A binder for this site on the DUF1428 domain-containing protein from Bacillaceae faced a mixed chemical problem. Across helices, loops and a little strand, leucines and alanines that favor burial lay among charged and polar groups that need water or a partner.

Target sequence: MYTTIYIYRVKRENVESFLDINEKASEIYLANGALEDNTYLADDISGDHGCSGLVDLIDIKDNEVVLFGQTVFRNKSHCEAVMKLVNDDEEINKLFNDMTEIIDLSKVVTASFIKAVN

Starting minibinder, 90 residues: LAMLEFIKYLAKDDAESREYERQVAALFNEGKVSYDPKVQRAYAKFLEVIEYAYGNEKDGFTPEEQQLIFRNMLRYFLKFLQEEAALAAQ

Structure prediction before any mutation:
């Protein structure tokens, strides 16, 4: 399994628009073969049990909502194939432009992970 | 149409996929959409995704993953066809 994650900081007035754009983008990823595409509202992001919280690592303003997104693939090769197909979709470019009007991409945290072997 | 037969074959073992297939077939059989160049291009993209999922030994997709990918793409293809049918009705 291979997953790409996203941490978003979205102004409260833009959360509804963000979720609408993100839902439409999700359909495109799933249609092109992504195994899962999920979006979560933050619940508890303050540290506990000696662990740091997200609040300790990123600058979250009082007027912002934090969201977590993930897209799940079979492996990295599958991710690359899906991304190639998604990038050819005409609607995805429009959705990306709409997203950049309501969020600052430089404030989006992204990373990719491979399922650890056990 | 060969397209409808192929979709019916792939949909046969999943109730949700059979429902989407039924709706796709109804749109064509009722004359609400035609197999024109625009629909053919959309189906070609559908086929590209399905051929990757079912024919790619390197990624090792399970039957459940293949069915999930097929169902997700079929739902999106149905949405495209419904939008085409709505435009043709105007």
């Amino acid at each position: 399994m291979y997953t790409t994650i996203y941490i978003y900081r979205v102004k409260r007035e833009n959360v509804e628009s963000f979720l609408d754009i993100n839902e439409k983008a999700s359909e495109i990823y799933l249609a092109n073969g992504a195994l899962e595409d999920n979006t979560y509202l933050a619940d508890d992001i303050s540290g506990d049990h000696g662990c740091s919280g997200l609040v300790d690592l990123i600058d979250i303003k009082d007027n912002e909502v934090v969201l977590f997104g993930q897209t799940v693939f079979r492996n990295k090769s599958h991710c690359e194939a899906v991304m190639k197909l998604v990038n050819d979709d005409e609607e995805i470019n429009k959705l990306f432009n709409d997203m950049t009007e309501i969020i600052d991409l430089s404030k989006v945290v992204t990373a990719s992970f491979i399922k650890a072997v056990n | 149409l060969a397209m409808l037969e192929f979709i019916k074959y792939l949909a046969k073992d999943d109730a949700e996929s059979r429902e989407y297939e039924r709706q796709v077939a109804a749109l064509f059989n009722e004359g609400k959409v035609s197999y024109d160049p625009k629909v053919q291009r959309a189906y070609a993209k559908f086929l590209e995704v399905i051929e990757y999922a079912y024919g790619n030994e390197k990624d090792g997709f399970t039957p459940e993953e293949q069915q999930l990918i097929f169902r997700n793409m079929l739902r999106y293809f149905l949405k495209f066809l419904q939008e085409e049918a709505a435009l043709a009705a105007q």

All structures and binding effects described here were computed, not measured in a laboratory. Each trial applied one or more swaps to the parent, the best binder design up to that point.

## Trial 1: K45Q

K45Q was expected to make little difference. On binder helix 3, the lysine had only grazed target D88, whereas glutamine hydrogen-bonded to target N32. The new bond brought no clear predicted gain, and the parent stayed.

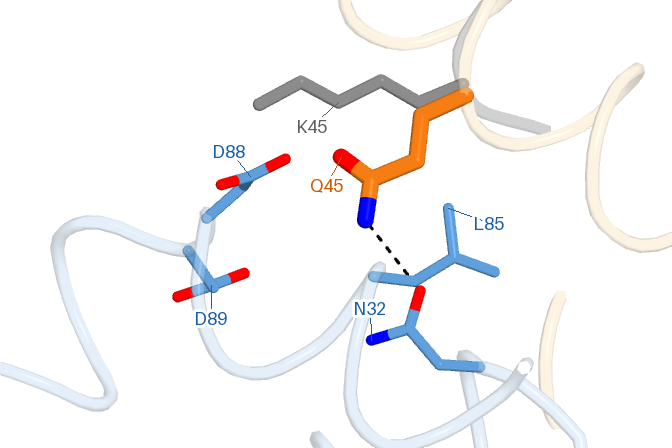
K45Q near target N32, L85, D88 and D89, with the old side chain gray, the new one orange and target residues blue. Only one of the repeated predictions is pictured each time, with dashes for its possible hydrogen bonds; only those that persist from model to model count as bonds in the text.

## Trial 2: E48K

E48K was expected neither to help nor to hurt, and was dropped. Both side chains lay against target L85 from helix 3, suggesting that this contact used their carbon stems and was indifferent to the sign of the charge.

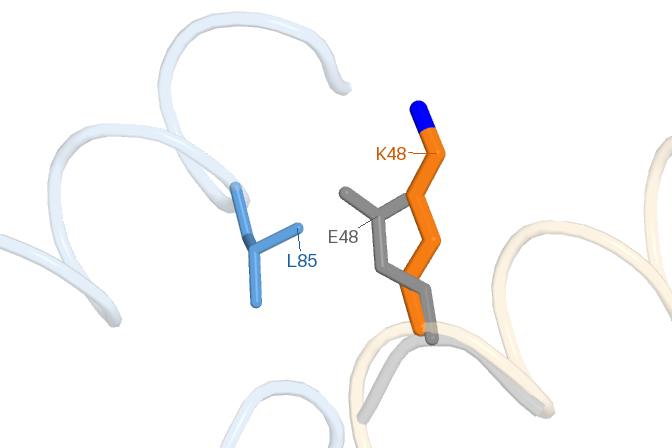
E48K beside target L85.

## Trial 3: D59T

No real change was expected from D59T, so the parent stood. The loop aspartate had made a backbone hydrogen bond with target R74 and a hydrogen bond to target N75. Threonine simply rested against R74, so those bonds appeared dispensable.

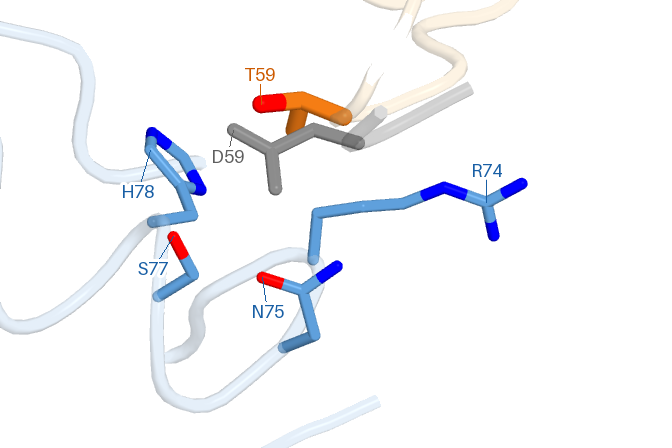
D59T with target R74, N75, S77 and H78.

## Trial 4: E65R

E65R was expected to hurt badly and was rejected. The helix 4 glutamate had touched target L35 and formed a salt bridge with target R74. The variant could not be placed reliably, plausibly because an attractive pair had become two positive charges.

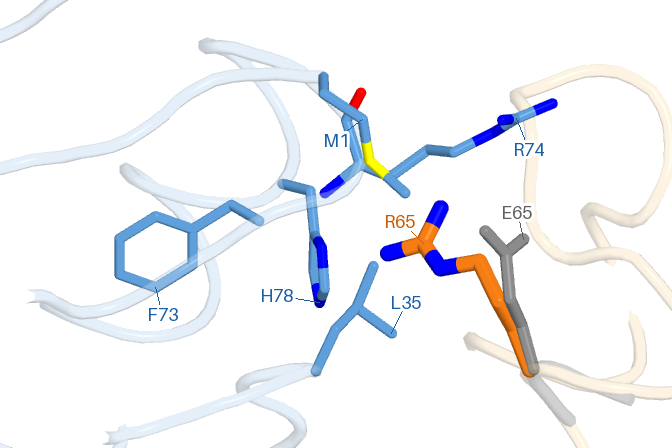
E65R laid onto the parent's pose, near target L35, R74 and H78.

## Trial 5: E51D+E83K

E51D+E83K was expected to be neutral and was not kept. Neither position, on helices 3 and 4 respectively, held a lasting target contact before or after. Binder Y76 gained a hydrogen bond to target D89, without evident benefit.

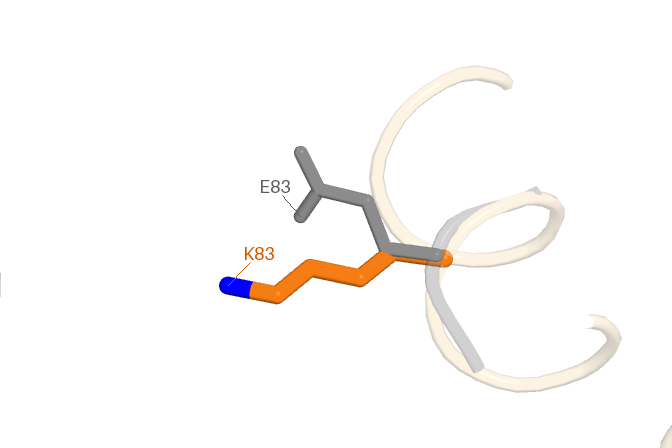
E83K, with no target residue close enough to draw.

## Trial 6: Y52E+F61M

Together, Y52E+F61M were expected to hurt severely, and the parent remained. Y52 on helix 3 had covered target H78 and A81, while F61 in the loop lay against target R74 and H78. No dependable binding mode emerged. Losing aromatic packing around the histidine was a likely cause, though neither swap was isolated.

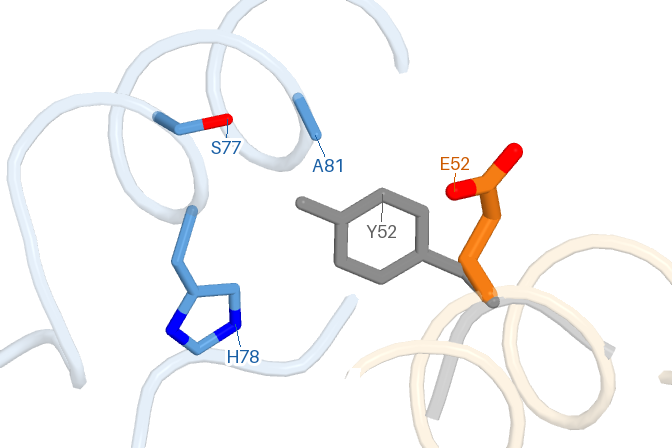
Y52E overlaid on the parent's pose, with target S77, H78 and A81.

## Trial 7: F61Y

F61Y was expected to hurt greatly and was discarded. Adding just a hydroxyl to the ring that had met target R74 and H78 left the binder's placement uncertain. The spot may have lacked room or a partner for that polar group.

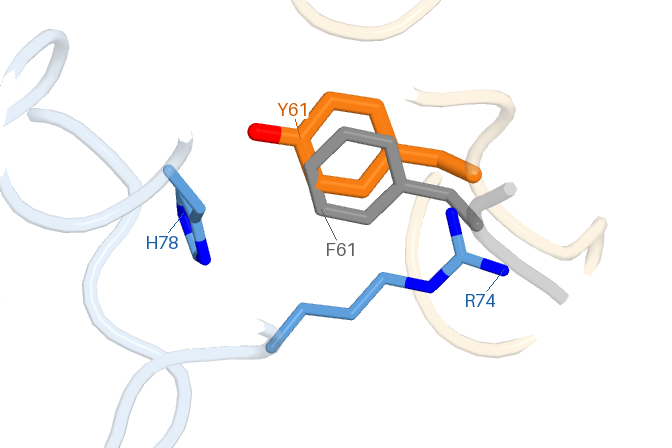
F61Y beside target R74 and H78.

## Trial 8: Y76F

The swap Y76F was expected to hurt sharply, so tyrosine stayed. On helix 4, phenylalanine kept the contacts with target I28 and A31 and also reached E27, but binder D59 lost its hydrogen bonds to target R74 and N75. The hydroxyl seemed to matter, although these contacts did not explain why.

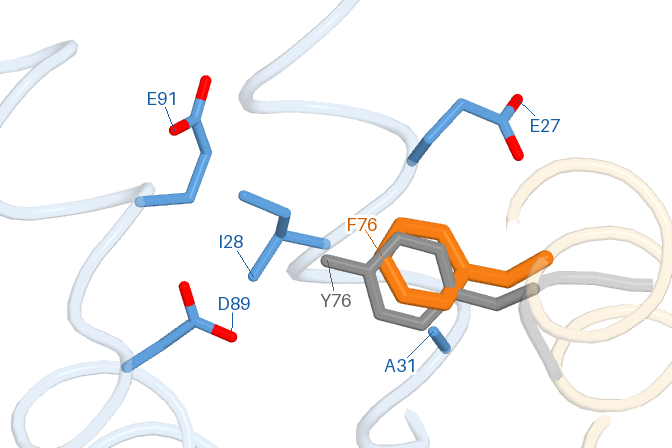
Y76F among target E27, I28, A31 and D89.

## Trial 9: L10M+F61E

L10M+F61E was expected to hurt heavily and was set aside. L10 on helix 1 had no persistent target contact, whereas F61 had leaned on target R74 and H78. The variant found no trustworthy fit. Glutamate might have paired with the arginine but probably could not replace the ring; an effect of L10M remained possible.

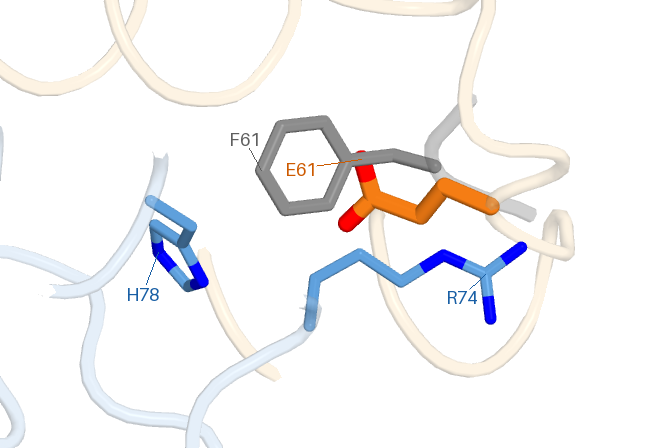
F61E placed on the parent's pose, near target R74 and H78.

## Trial 10: K45N+R75L

K45N+R75L was expected to hurt a great deal, leaving the parent in place. Binder K45 had only brushed target D88, and binder R75, on helix 4, had scarcely reached target L30. Such faint contacts did not explain why the variant lacked a reliable placement.

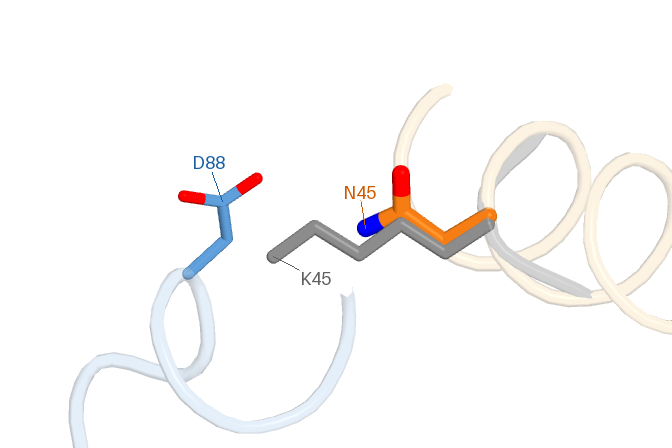
K45N laid onto the parent's pose, beside target D88.

## Trial 11: E48L+D59R

E48L+D59R was expected to help, and this design became the parent. Leucine touched target L85 more lightly than glutamate had, and arginine replaced the hydrogen bonds to target R74 and N75 with glancing contact. These sparser contacts did not account for the gain, and this trial alone could not divide the credit.

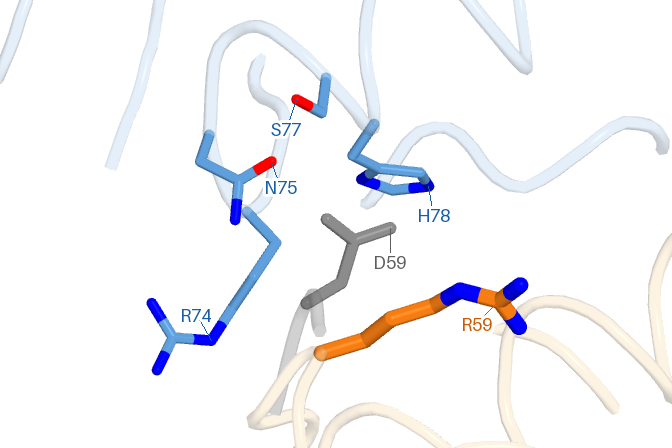
D59R with target R74, N75, S77 and H78.

## Trial 12: R59D

The reversal R59D was expected to hurt, so arginine was retained. Aspartate restored the hydrogen bonds to target R74 and N75, while binder Y76 lost contact with target E27. With binder L48 held constant, this comparison showed that arginine contributed, even though aspartate looked better connected.

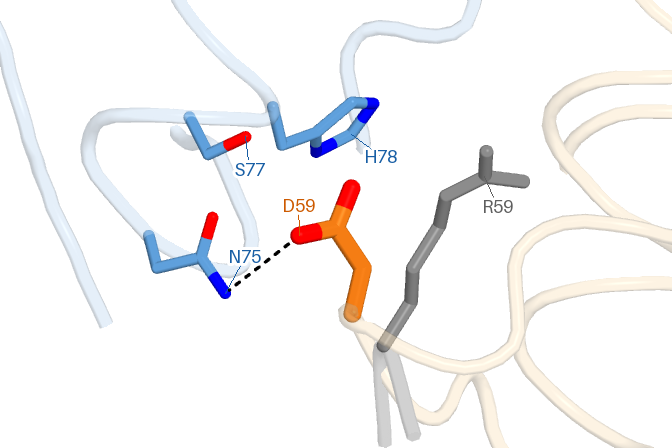
R59D near target N75, S77 and H78.

## Trial 13: V49I+G60W

V49I+G60W was expected to hurt severely and was not adopted. On helix 3, isoleucine met target N32 as valine had. In the loop, tryptophan kept the backbone hydrogen bond to target R74 and added packing against N75 and S77, but binder Y52 lost a hydrogen bond to the backbone of target S77. Extra bulk at either position may have shifted the fit.

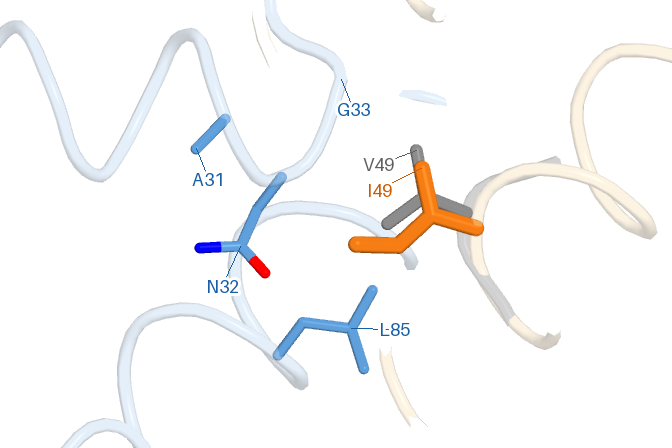
V49I among target A31, N32, G33 and L85.

## Trial 14: K45R+N72M

The pair K45R+N72M was expected to hurt badly and was dropped. In this parent, K45 lay against target L85, hydrogen-bonded to its backbone and formed a salt bridge with target D89, while N72 on helix 4 touched target L30. The variant's position was unresolved; either longer side chain might have fitted poorly.

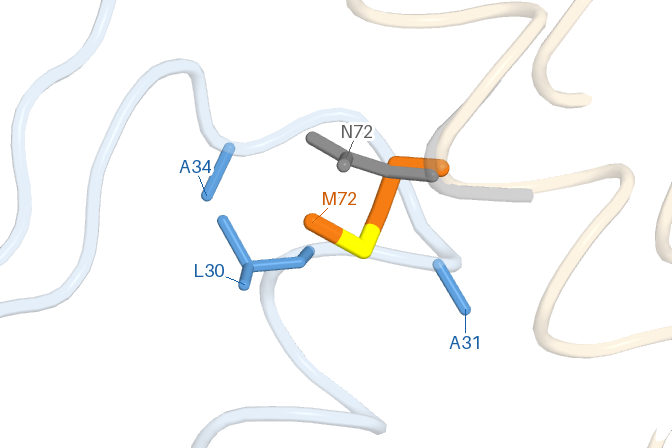
N72M overlaid on the parent's pose, with target L30, A31 and A34.

## Trial 15: M73R

M73R was expected to help and was carried forward into a new parent. On helix 4, arginine preserved methionine's packing against target A31 and added a hydrogen bond to target N32. Binder Y76 also gained one to target D89. A carbon stem with a polar tip probably suited this border between nonpolar and polar surface.

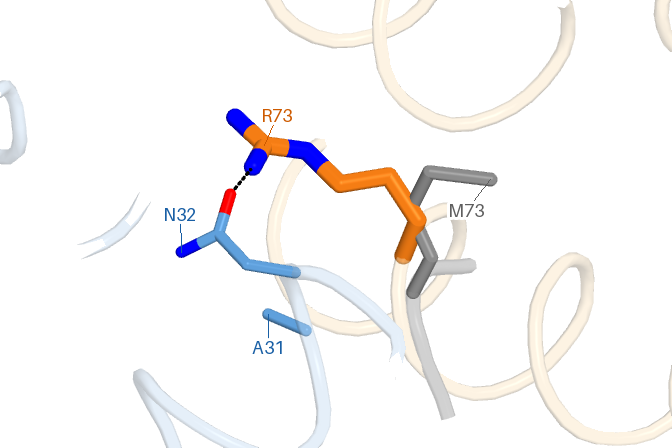
M73R beside target A31 and N32.

## Trial 16: F61W+K79S

F61W+K79S was expected to hurt greatly, and neither swap was kept. F61 had fitted against target R74 and H78, and K79 on helix 4 had formed a salt bridge with target E27. No convincing complex emerged, perhaps because of the larger ring, the lost charge pair or both.

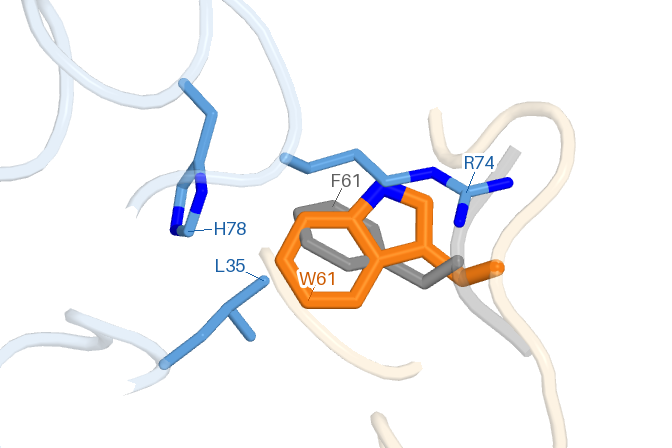
F61W with target L35, R74 and H78.

## Trial 17: V49Y+N72M

Combined, V49Y+N72M were expected to hurt heavily, so the parent held. V49 had contacted target N32, and N72 target L30; the variant could not be positioned with confidence. Crowding was plausible, but neither position was ever changed alone.

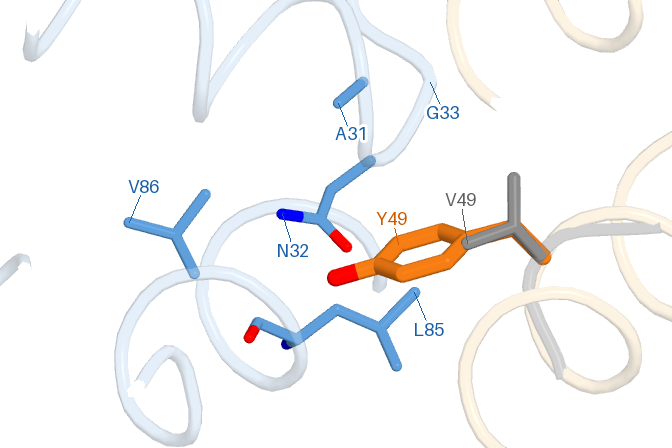
V49Y placed on the parent's pose, near target A31, N32 and L85.

## What the predictions favored

The best design was the parent from trial 15, carrying E48L+D59R+M73R. Its interface was confidently modelled, and together its swaps were expected to help greatly relative to the start.

Final sequence: LAMLEFIKYLAKDDAESREYERQVAALFNEGKVSYDPKVQRAYAKFLLVIEYAYGNEKRGFTPEEQQLIFRNRLRYFLKFLQEEAALAAQ

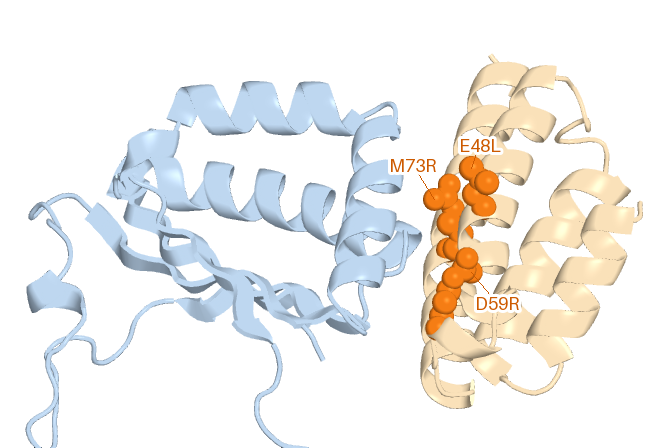
The final complex, with the target pale blue, the binder pale orange and side chains that differ from the start as orange spheres.

The predictions favored binder aromatics in specific forms: phenylalanine at 61 against target R74 and H78, and tyrosine at 76 over target E27, I28 and A31, with a hydrogen bond to D89. Binder Y52 covered target H78 and A81, although its importance was not tested alone. Aliphatic binder residues added packing, with L48 on target L85 and L68 and I69 on target L35.

Around this packing, the favored design placed acidic E65 opposite target R74 and basic K79 opposite target E27, while its K45 hydrogen-bonded to the backbone of target D88. Arginine was preferred to methionine at binder position 73, where it reached target N32, and to aspartate at 59, for reasons the contacts left unclear.

The predictions argued against reversing the binder's charge at 65, replacing F61 or removing the hydroxyl of Y76. Less certainly, since the swaps came in pairs, they disfavored added bulk at binder positions 49, 60 and 72. An extra hydrogen bond did not by itself guarantee better predicted binding.